# Mutating a minibinder against a Clostridium DUF402 protein

The binder covered a surface of the Clostridium DUF402 domain-containing protein that runs from a lysine- and arginine-rich N-terminal segment, across aspartate-bearing strands, to a short helix. It was a 69-residue minibinder that reached this surface mainly through two helices, a strand and its tail.

Target sequence: MKRKFADKSNWSRVLKKQFKLTYVDDEEYRGYVSMIKIEKIKYPLIKTMNNKDYRIADEGFIWLSHIPEDKHYAITSMFDEKGKIIQWYFDIIKDSGVNEKGIPYFDDLYLDVVILPSEEIILLDEDELRQALKIKDITEDEFRLAYREAEGVIGTFGTNIDKLKEFSNQQLERLIRA

Starting binder: MELLLSIREAWRAKREVKKINPDVKDEDLVAGEPTRDPETGFLIPILTIKKPLSPEEVDLLIDHINDDI

Computed backbone of the complex, before any changes:
């Protein structure tokens, strides 16, 4: 299991980035919102999923992250240098919190859900979750939680891509103006 | 070289290091007894890579580990 931080202070591939953080509590969303804008990067980040390569981080890209209160997922909306959404990346999480420096974090539960603008949905790392249970890095309750929450993410967000696009664009615009 | 990694990162490091340097074989990758992170309580295995890596190969490996996805 790994603790991940909203400021991505250890992202060694990225040489220079802008970080913004706020807390939102309105009708649509309650939780932390953060932005990483990549200003300088050693070389692009290419992720292979289902035998296809996706350029998910490069100069000018934005990673807009949502850590909602009392949920078992975090959302990263990834924007290219032209402001186009290239994917939504959902971490399935055990817990979230804030460190003494005021930086939000979460503890990942191995499973990740990727939703593409094409409406394709990719569930990642089921083999790692099974192995984590086998070596007792997670409990049976945590294993069941991870699958339940991944299916919940797919059911909630995977069938309404237009609403998800609208949400991400509005949240980015709100954070940039703040 | 010795690495203190999350379980997930250790699995990724084993896969990525063989891609970066094809001369690295499974016998070069030794997992030591894991410790507990005192802050989180998470298991942290110690991964030893017995084959020497160039500074460029080390930088590439660290970047893959730290991508955090």
């Amino acid at each position: 299991m790994k603790r991940k931080f909203a400021d991505k202070s250890n992202w060694s591939r990225v040489l220079k980035k802008q970080f913004k953080l706020t807390y939102v509590d309105d009708e649509e969303y309650r939780g932390y919102v953060s932005m990483i804008k990549i200003e300088k990067i050693k070389y692009p980040l290419i992720k292979t999923m289902n035998n296809k390569d996706y350029r998910i981080a490069d100069e000018g890209f934005i990673w807009l992250s949502h850590i909602p209160e009392d949920k078992h997922y975090a959302i990263t909306s990834m924007f290219d240098e032209k402001g186009k959404i290239i994917q939504w990346y959902f971490d399935i999480i055990k817990d979230s919190g804030v460190n003494e420096k005021g930086i939000p974090y979460f503890d990942d539960l191995y499973l990740d859900v990727v939703i593409l603008p094409s409406e394709e949905i990719i569930l990642l790392d089921e083999d790692e979750l099974r192995q984590a249970l086998k070596i007792k890095d997670i409990t049976e309750d945590e294993f069941r939680l991870a699958y339940r929450e991944a299916e919940g993410v797919i059911g909630t967000f995977g069938t309404n891509i237009d609403k998800l696009k609208e949400f991400s664009n509005q949240q980015l615009e709100r954070l940039i103006r703040a | 070289m010795e690495l203190l990694l999350s379980i997930r990162e250790a699995w990724r490091a084993k896969r990525e290091v063989k891609k970066i340097n094809p001369d690295v074989k499974d016998e070069d990758l030794v997992a030591g007894e894991p410790t507990r992170d005192p802050e989180t309580g998470f298991l942290i295995p110690i991964l030893t890579i017995k084959k020497p890596l160039s500074p460029e190969e080390v930088d590439l490996l660290i970047d893959h580990i730290n991508d955090d996805i």

Every structure and effect on binding described here came from computation, not experiment. Each step was compared with the parent, the best design up to that point. Residues belong to the binder unless labelled as the target's.

## Step 1: R8Y and L60Y

R8, in the first helix, formed salt bridges with target D108, D112, D125 and E128. L60, in the second, rested on target Y43. With both tyrosines in place, binding was expected to decrease relative to the parent. Y60 kept its contact, while Y8 touched target K2, K4 and Y110 but lost every salt bridge. The acidic cluster probably missed its positive partner.

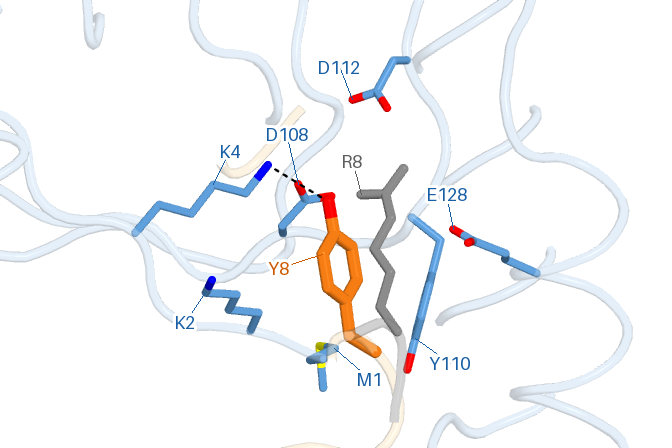
R8Y with target D108, Y110, D112 and E128, showing the old side chain in gray, the new one in orange and target residues in blue. Each close-up shows one of several predicted models, with close polar atoms joined by dashes; a bond that most other predictions lack is treated as absent in the text.

## Step 2: F42R and D68N

The strand residue F42 lay against target M1, K2, R3 and D107, and D68 in the tail paired with target K2. The variant was predicted to bind worse. N68 still hydrogen-bonded to that lysine, but R42 reached only the backbone of target D137. An arginine plausibly suited this basic stretch less than a flat, uncharged ring.

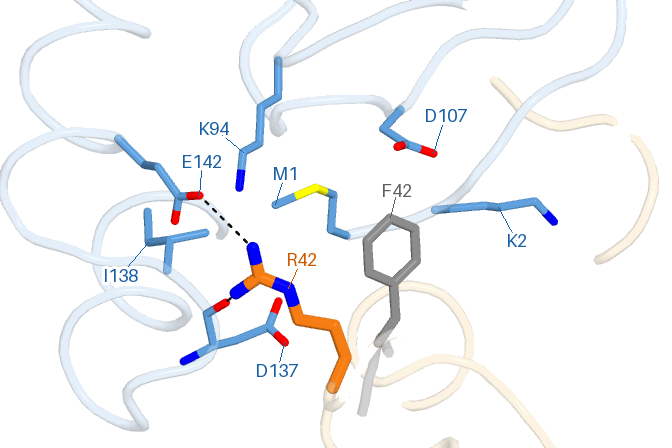
F42R with target M1, K2, D107 and D137.

## Step 3: S6V and E57D

S6, in the first strand, touched target K2; E57, in the second helix, had no lasting contact. Bearing these mutations, the binder was predicted to bind more strongly, and it became the parent. V6 touched the same lysine and D57 stayed clear of the target. Valine may suit both a strand and lysine's hydrocarbon stem, although neither mutation was tested alone.

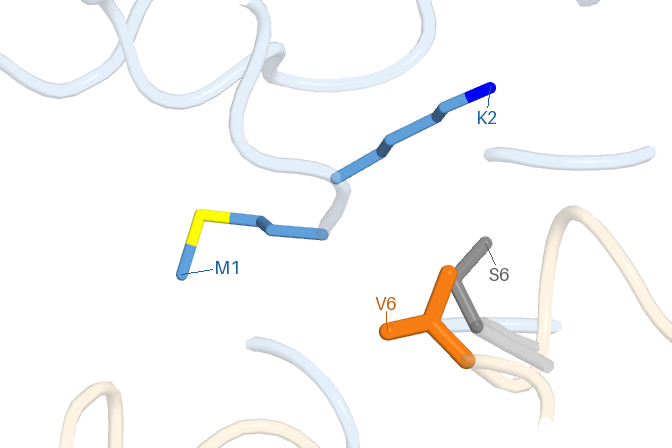
S6V with target M1 and K2.

## Step 4: P52E and H64F

The loop residue P52 was away from the interface, and H64, in the second helix, only grazed target R13. With both replaced, the binder was expected to bind worse. Neither position gained a contact, so the cause was unclear. Elsewhere, V6 left target K2, and I7 left target I135 and D137.

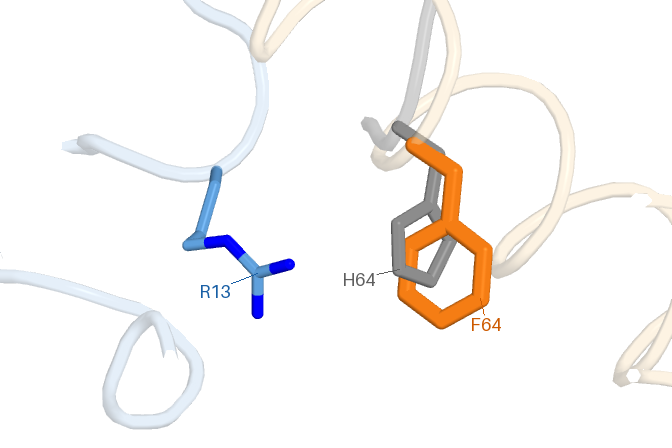
H64F with target R13.

## Step 5: R15W and I65M

R15, in the first helix, paired with target E128, while I65, in the second, brushed target K2. Binding was expected to fall below the parent's. W15 found no stable partner and M65 remained peripheral. V6 and I7 again lost their contacts, and E9 and R12 approached like charges on the target, so the cost may have been indirect.

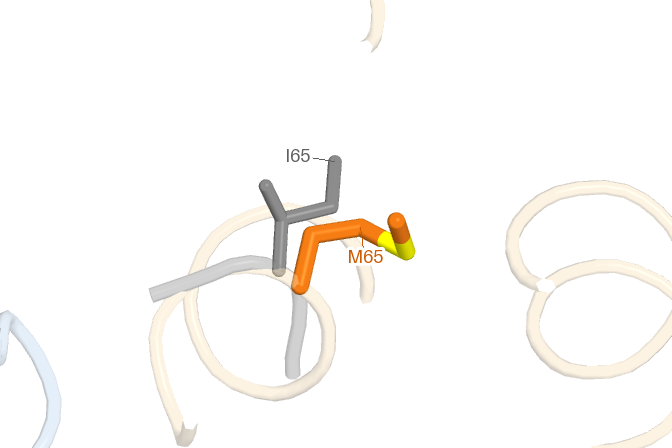
I65M, with no target residue close enough to be drawn.

## Step 6: R15K and N66G

R15 bridged to target E128, and N66 hydrogen-bonded to target S12 and the backbone of target N10. This variant was modelled as a weaker binder. K15 switched to target D127, G66 made only glancing contact, and V6 and I7 disengaged. Glycine removed the bonding amide and may also have loosened the end of the second helix.

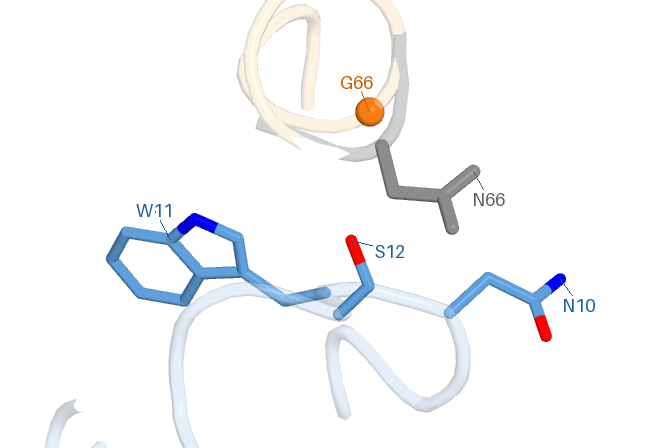
N66G with target N10, W11 and S12.

## Step 7: I7M and H64F

I7, in the first helix, sat against target I135 and D137; H64 skimmed target R13. Carrying both mutations, the binder was predicted to hold less strongly. M7 touched target Q131 and I135, while binder W11 lost those two residues and target A132. The longer methionine may have displaced the tryptophan, though F64, which made no stable contact, could also have contributed.

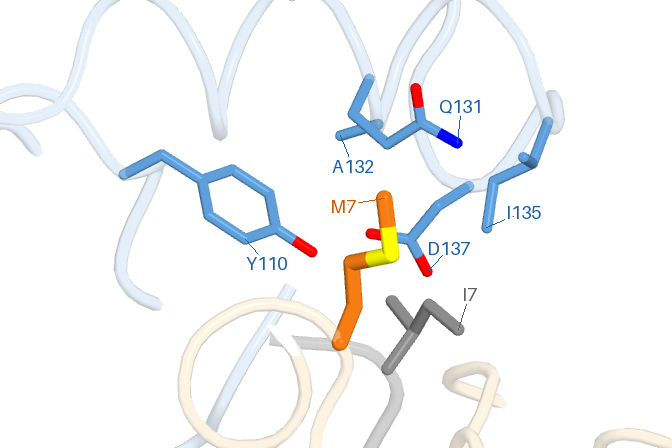
I7M with target Q131, A132, I135 and D137.

## Step 8: R12H and L43K

In this parent, R12 in the first helix bridged to target D125 and E128. The strand residue L43 leaned on target I135 and D137. If both were changed, the prediction was for worse binding. H12 kept a hydrogen bond to target E128 but neither salt bridge. K43 hydrogen-bonded to the backbone of target I135 instead of packing against it, and V6 and I7 lost contact. Weaker charge pairing and poorer nonpolar packing were both plausible causes.

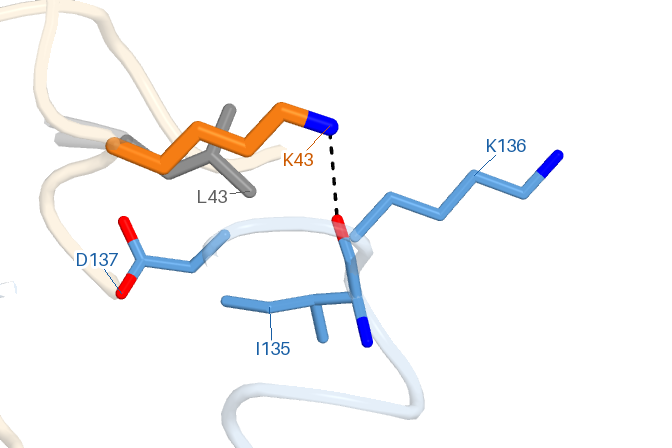
L43K with target I135, K136 and D137.

## Step 9: P45V and P52E

Neither P45, in the strand carrying F42 and L43, nor the loop residue P52 held any lasting contact. Once both were replaced, binding was expected to increase greatly, and this design became the parent. The new residues also stayed off the target, so contacts did not explain the gain. Valine may have regularized the strand by restoring the backbone NH that proline lacks. P52E had appeared in the weaker variant of step 4, which hinted at P45V without isolating it.

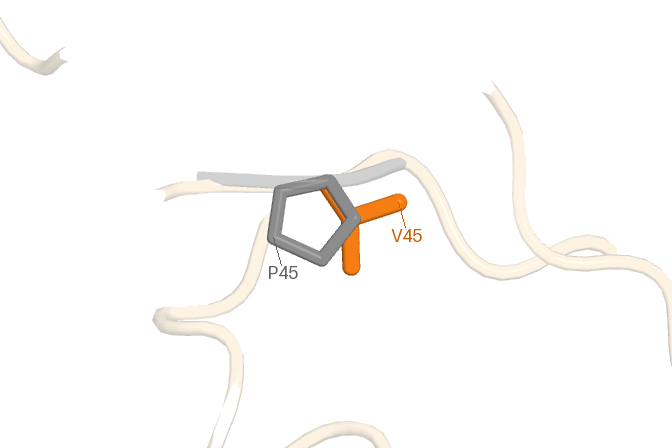
P45V, with no target residue close enough to be drawn.

## Step 10: R8E and D63R

R8 engaged the acidic cluster. D63, in the second helix, paired with target K42 and hydrogen-bonded to target S12, Y43 and the backbone of R13. The variant was predicted to bind far worse. E8 sat near target D108 and E128, R63 merely touched target Y43, and R12 lost its salt bridges. The two charge reversals probably replaced attraction with repulsion.

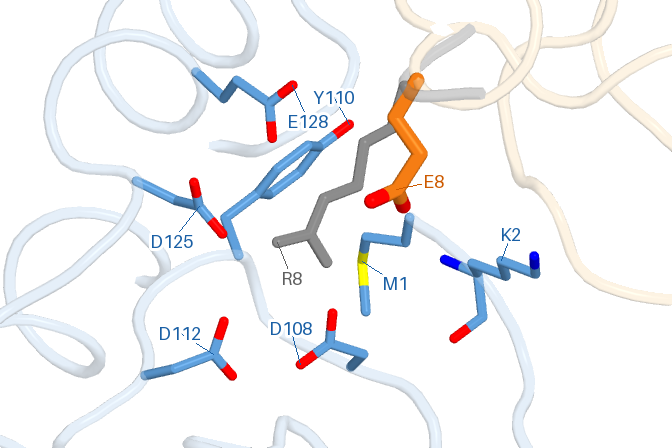
R8E with target D108, D112, D125 and E128.

## Step 11: I65L and D67G

The backbone of I65 hydrogen-bonded to target K2. D67, ending the second helix, bonded to target W11, paired with target R13 and touched target L45. With these mutations, the binder was predicted to bind less strongly. L65 kept its bond, whereas G67 retained only a backbone bond to target W11. N66 and D68 also lost contacts, suggesting that glycine loosened this end of the binder.

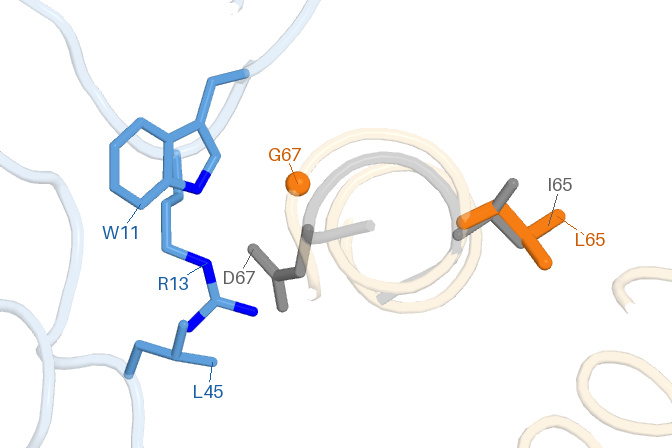
D67G and I65L with target W11, R13 and L45.

## Step 12: R12W and L43F

R12 paired with target D125 and E128, and L43 covered target I135 and D137. With aromatic rings at both positions, the binder was expected to bind far worse. Its pose shifted: W12 touched target K2 and E128 without salt bridges, while F43, V6 and I7 came away from the target. The rings may have been too bulky for the original fit.

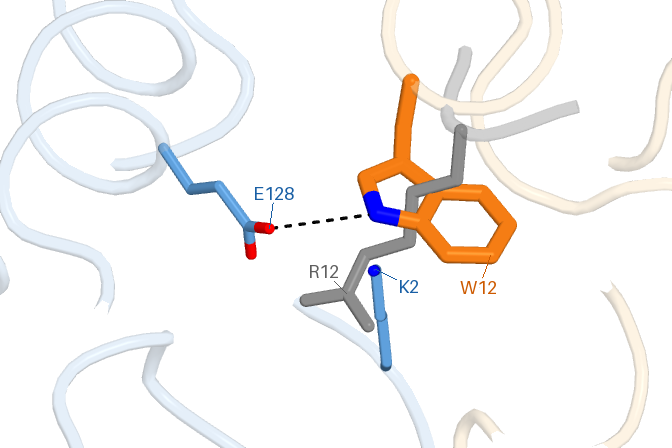
R12W with target K2 and E128, the old binder laid onto the new pose.

## Step 13: R8V and I69F

R8 served the acidic cluster, and the terminal I69 nestled against target L45, K47 and W63. Binding was expected to drop sharply relative to the parent. V8 only brushed target K2, and F69 left its site to graze target K4 and K8. Losing a charged anchor and a hydrophobic one together probably accounted for the drop.

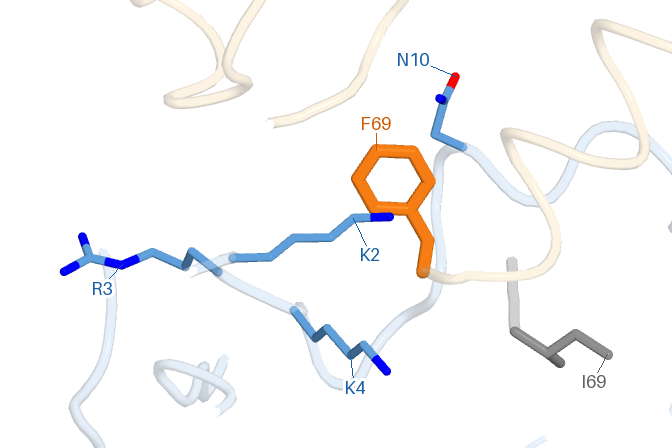
I69F with target K2, R3, K4 and N10, the old binder laid onto the new pose.

## Step 14: D63N and D68N

D63 and D68 formed salt bridges with target K42 and K2, respectively. The variant was predicted to bind about as well, and the parent was retained. Each asparagine hydrogen-bonded to the same lysine, N63 preserved the surrounding network, and D59 picked up a salt bridge to target K42. Shape and hydrogen bonding seemed to matter more than charge here, which also pointed to F42R as the likelier cost in step 2.

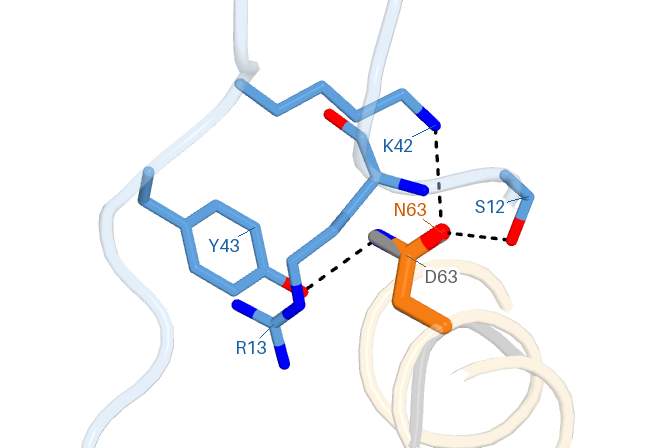
D63N with target S12, R13, K42 and Y43.

## Step 15: W11S and L43M

Binder W11, in the first helix, spread over target E128, Q131, A132 and I135, and L43 also touched that isoleucine. Bearing both mutations, the binder was modelled as binding less strongly. S11 had no stable contact, and M43 held only target D137. Reduced nonpolar coverage of the target helix was the likely reason.

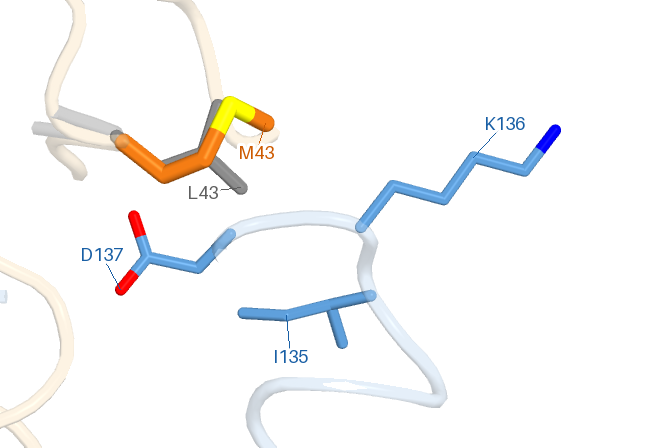
L43M with target I135, K136 and D137.

## Step 16: R8M and D63Q

R8 held the acidic cluster, and D63 the polar site around target S12. If both were mutated, the binder was predicted to bind far worse. No reliable pose emerged, so new contacts could not be read. Methionine lacks arginine's charge, and glutamine may have been too long for a site that accepted asparagine.

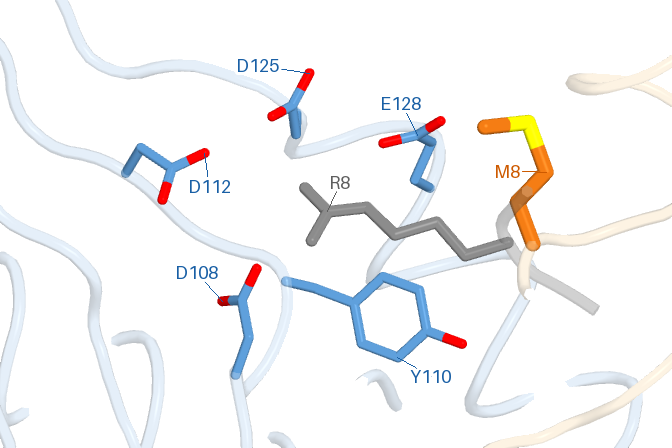
R8M with target D108, D112, D125 and E128, the variant laid onto the earlier design's pose.

## Step 17: R15Y and I65L

R15 paired with target E128, and I65 bonded through its backbone to target K2. Binding was expected to stay about level, and the parent was kept. Y15 made no lasting contact, while L65 preserved the backbone bond. The R15 salt bridge therefore looked dispensable, and D67G became the likelier cause of the decline in step 11.

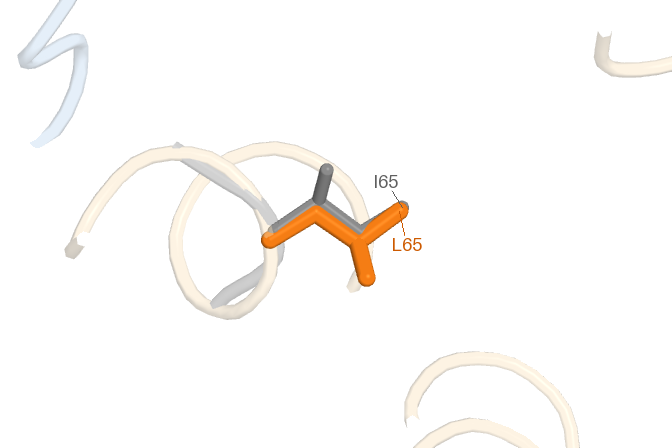
I65L, with no target residue close enough to be drawn.

## Step 18: I7T and N66P

I7 rested on target I135 and D137, and N66 bonded to target N10 and S12. The variant was predicted to bind far worse, and its placement was too uncertain to assign contacts. Threonine offers less nonpolar surface, while proline removes the amide and can distort a helix; either could have contributed.

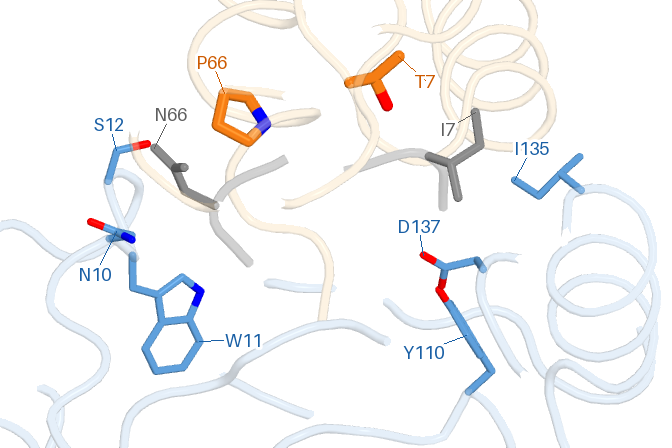
N66P and I7T with target N10, S12, I135 and D137.

## The resulting design

The best design came from step 9 and carried S6V, P45V, P52E and E57D. It had a confidently modelled interface and was predicted to bind far better than the start.

Final binder: MELLLVIREAWRAKREVKKINPDVKDEDLVAGEPTRDPETGFLIVILTIKKELSPEDVDLLIDHINDDI

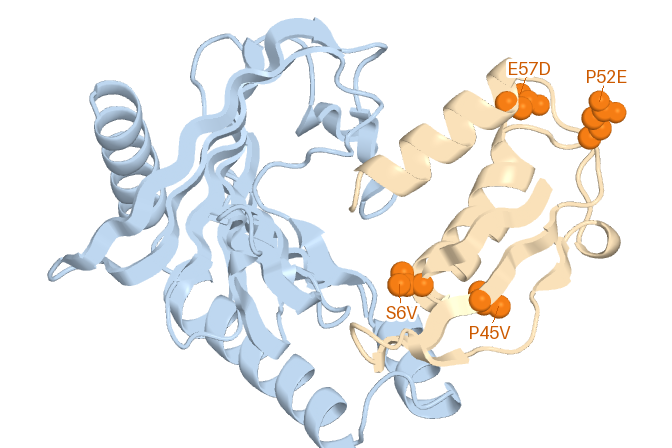
The final complex, with the target pale blue, the binder pale orange and side chains that differ from the start as orange spheres.

## What this target wants

Because mutations came in pairs, these preferences are inferences. The predictions favor arginine at binder positions 8 and 12, facing the target's acidic cluster; every variant that replaced R8 fared worse. They favor hydrophobic I7, W11 and L43 around target I135, F42 against the target's N-terminus, and I69 beside target L45 and W63.

Along the second helix and tail, they favor short hydrogen-bonding side chains: aspartate or asparagine at 63 and 68, asparagine at 66 and aspartate at 67. Positions 15 and 65 tolerated tyrosine and leucine.

The predictions argue against charge reversals at 8 and 63, aromatic bulk at 12 and 43, and glycine or proline at the end of the second helix. Both gains left the main contacting side chains intact and put valine into a strand, and the larger came entirely from positions without lasting target contact.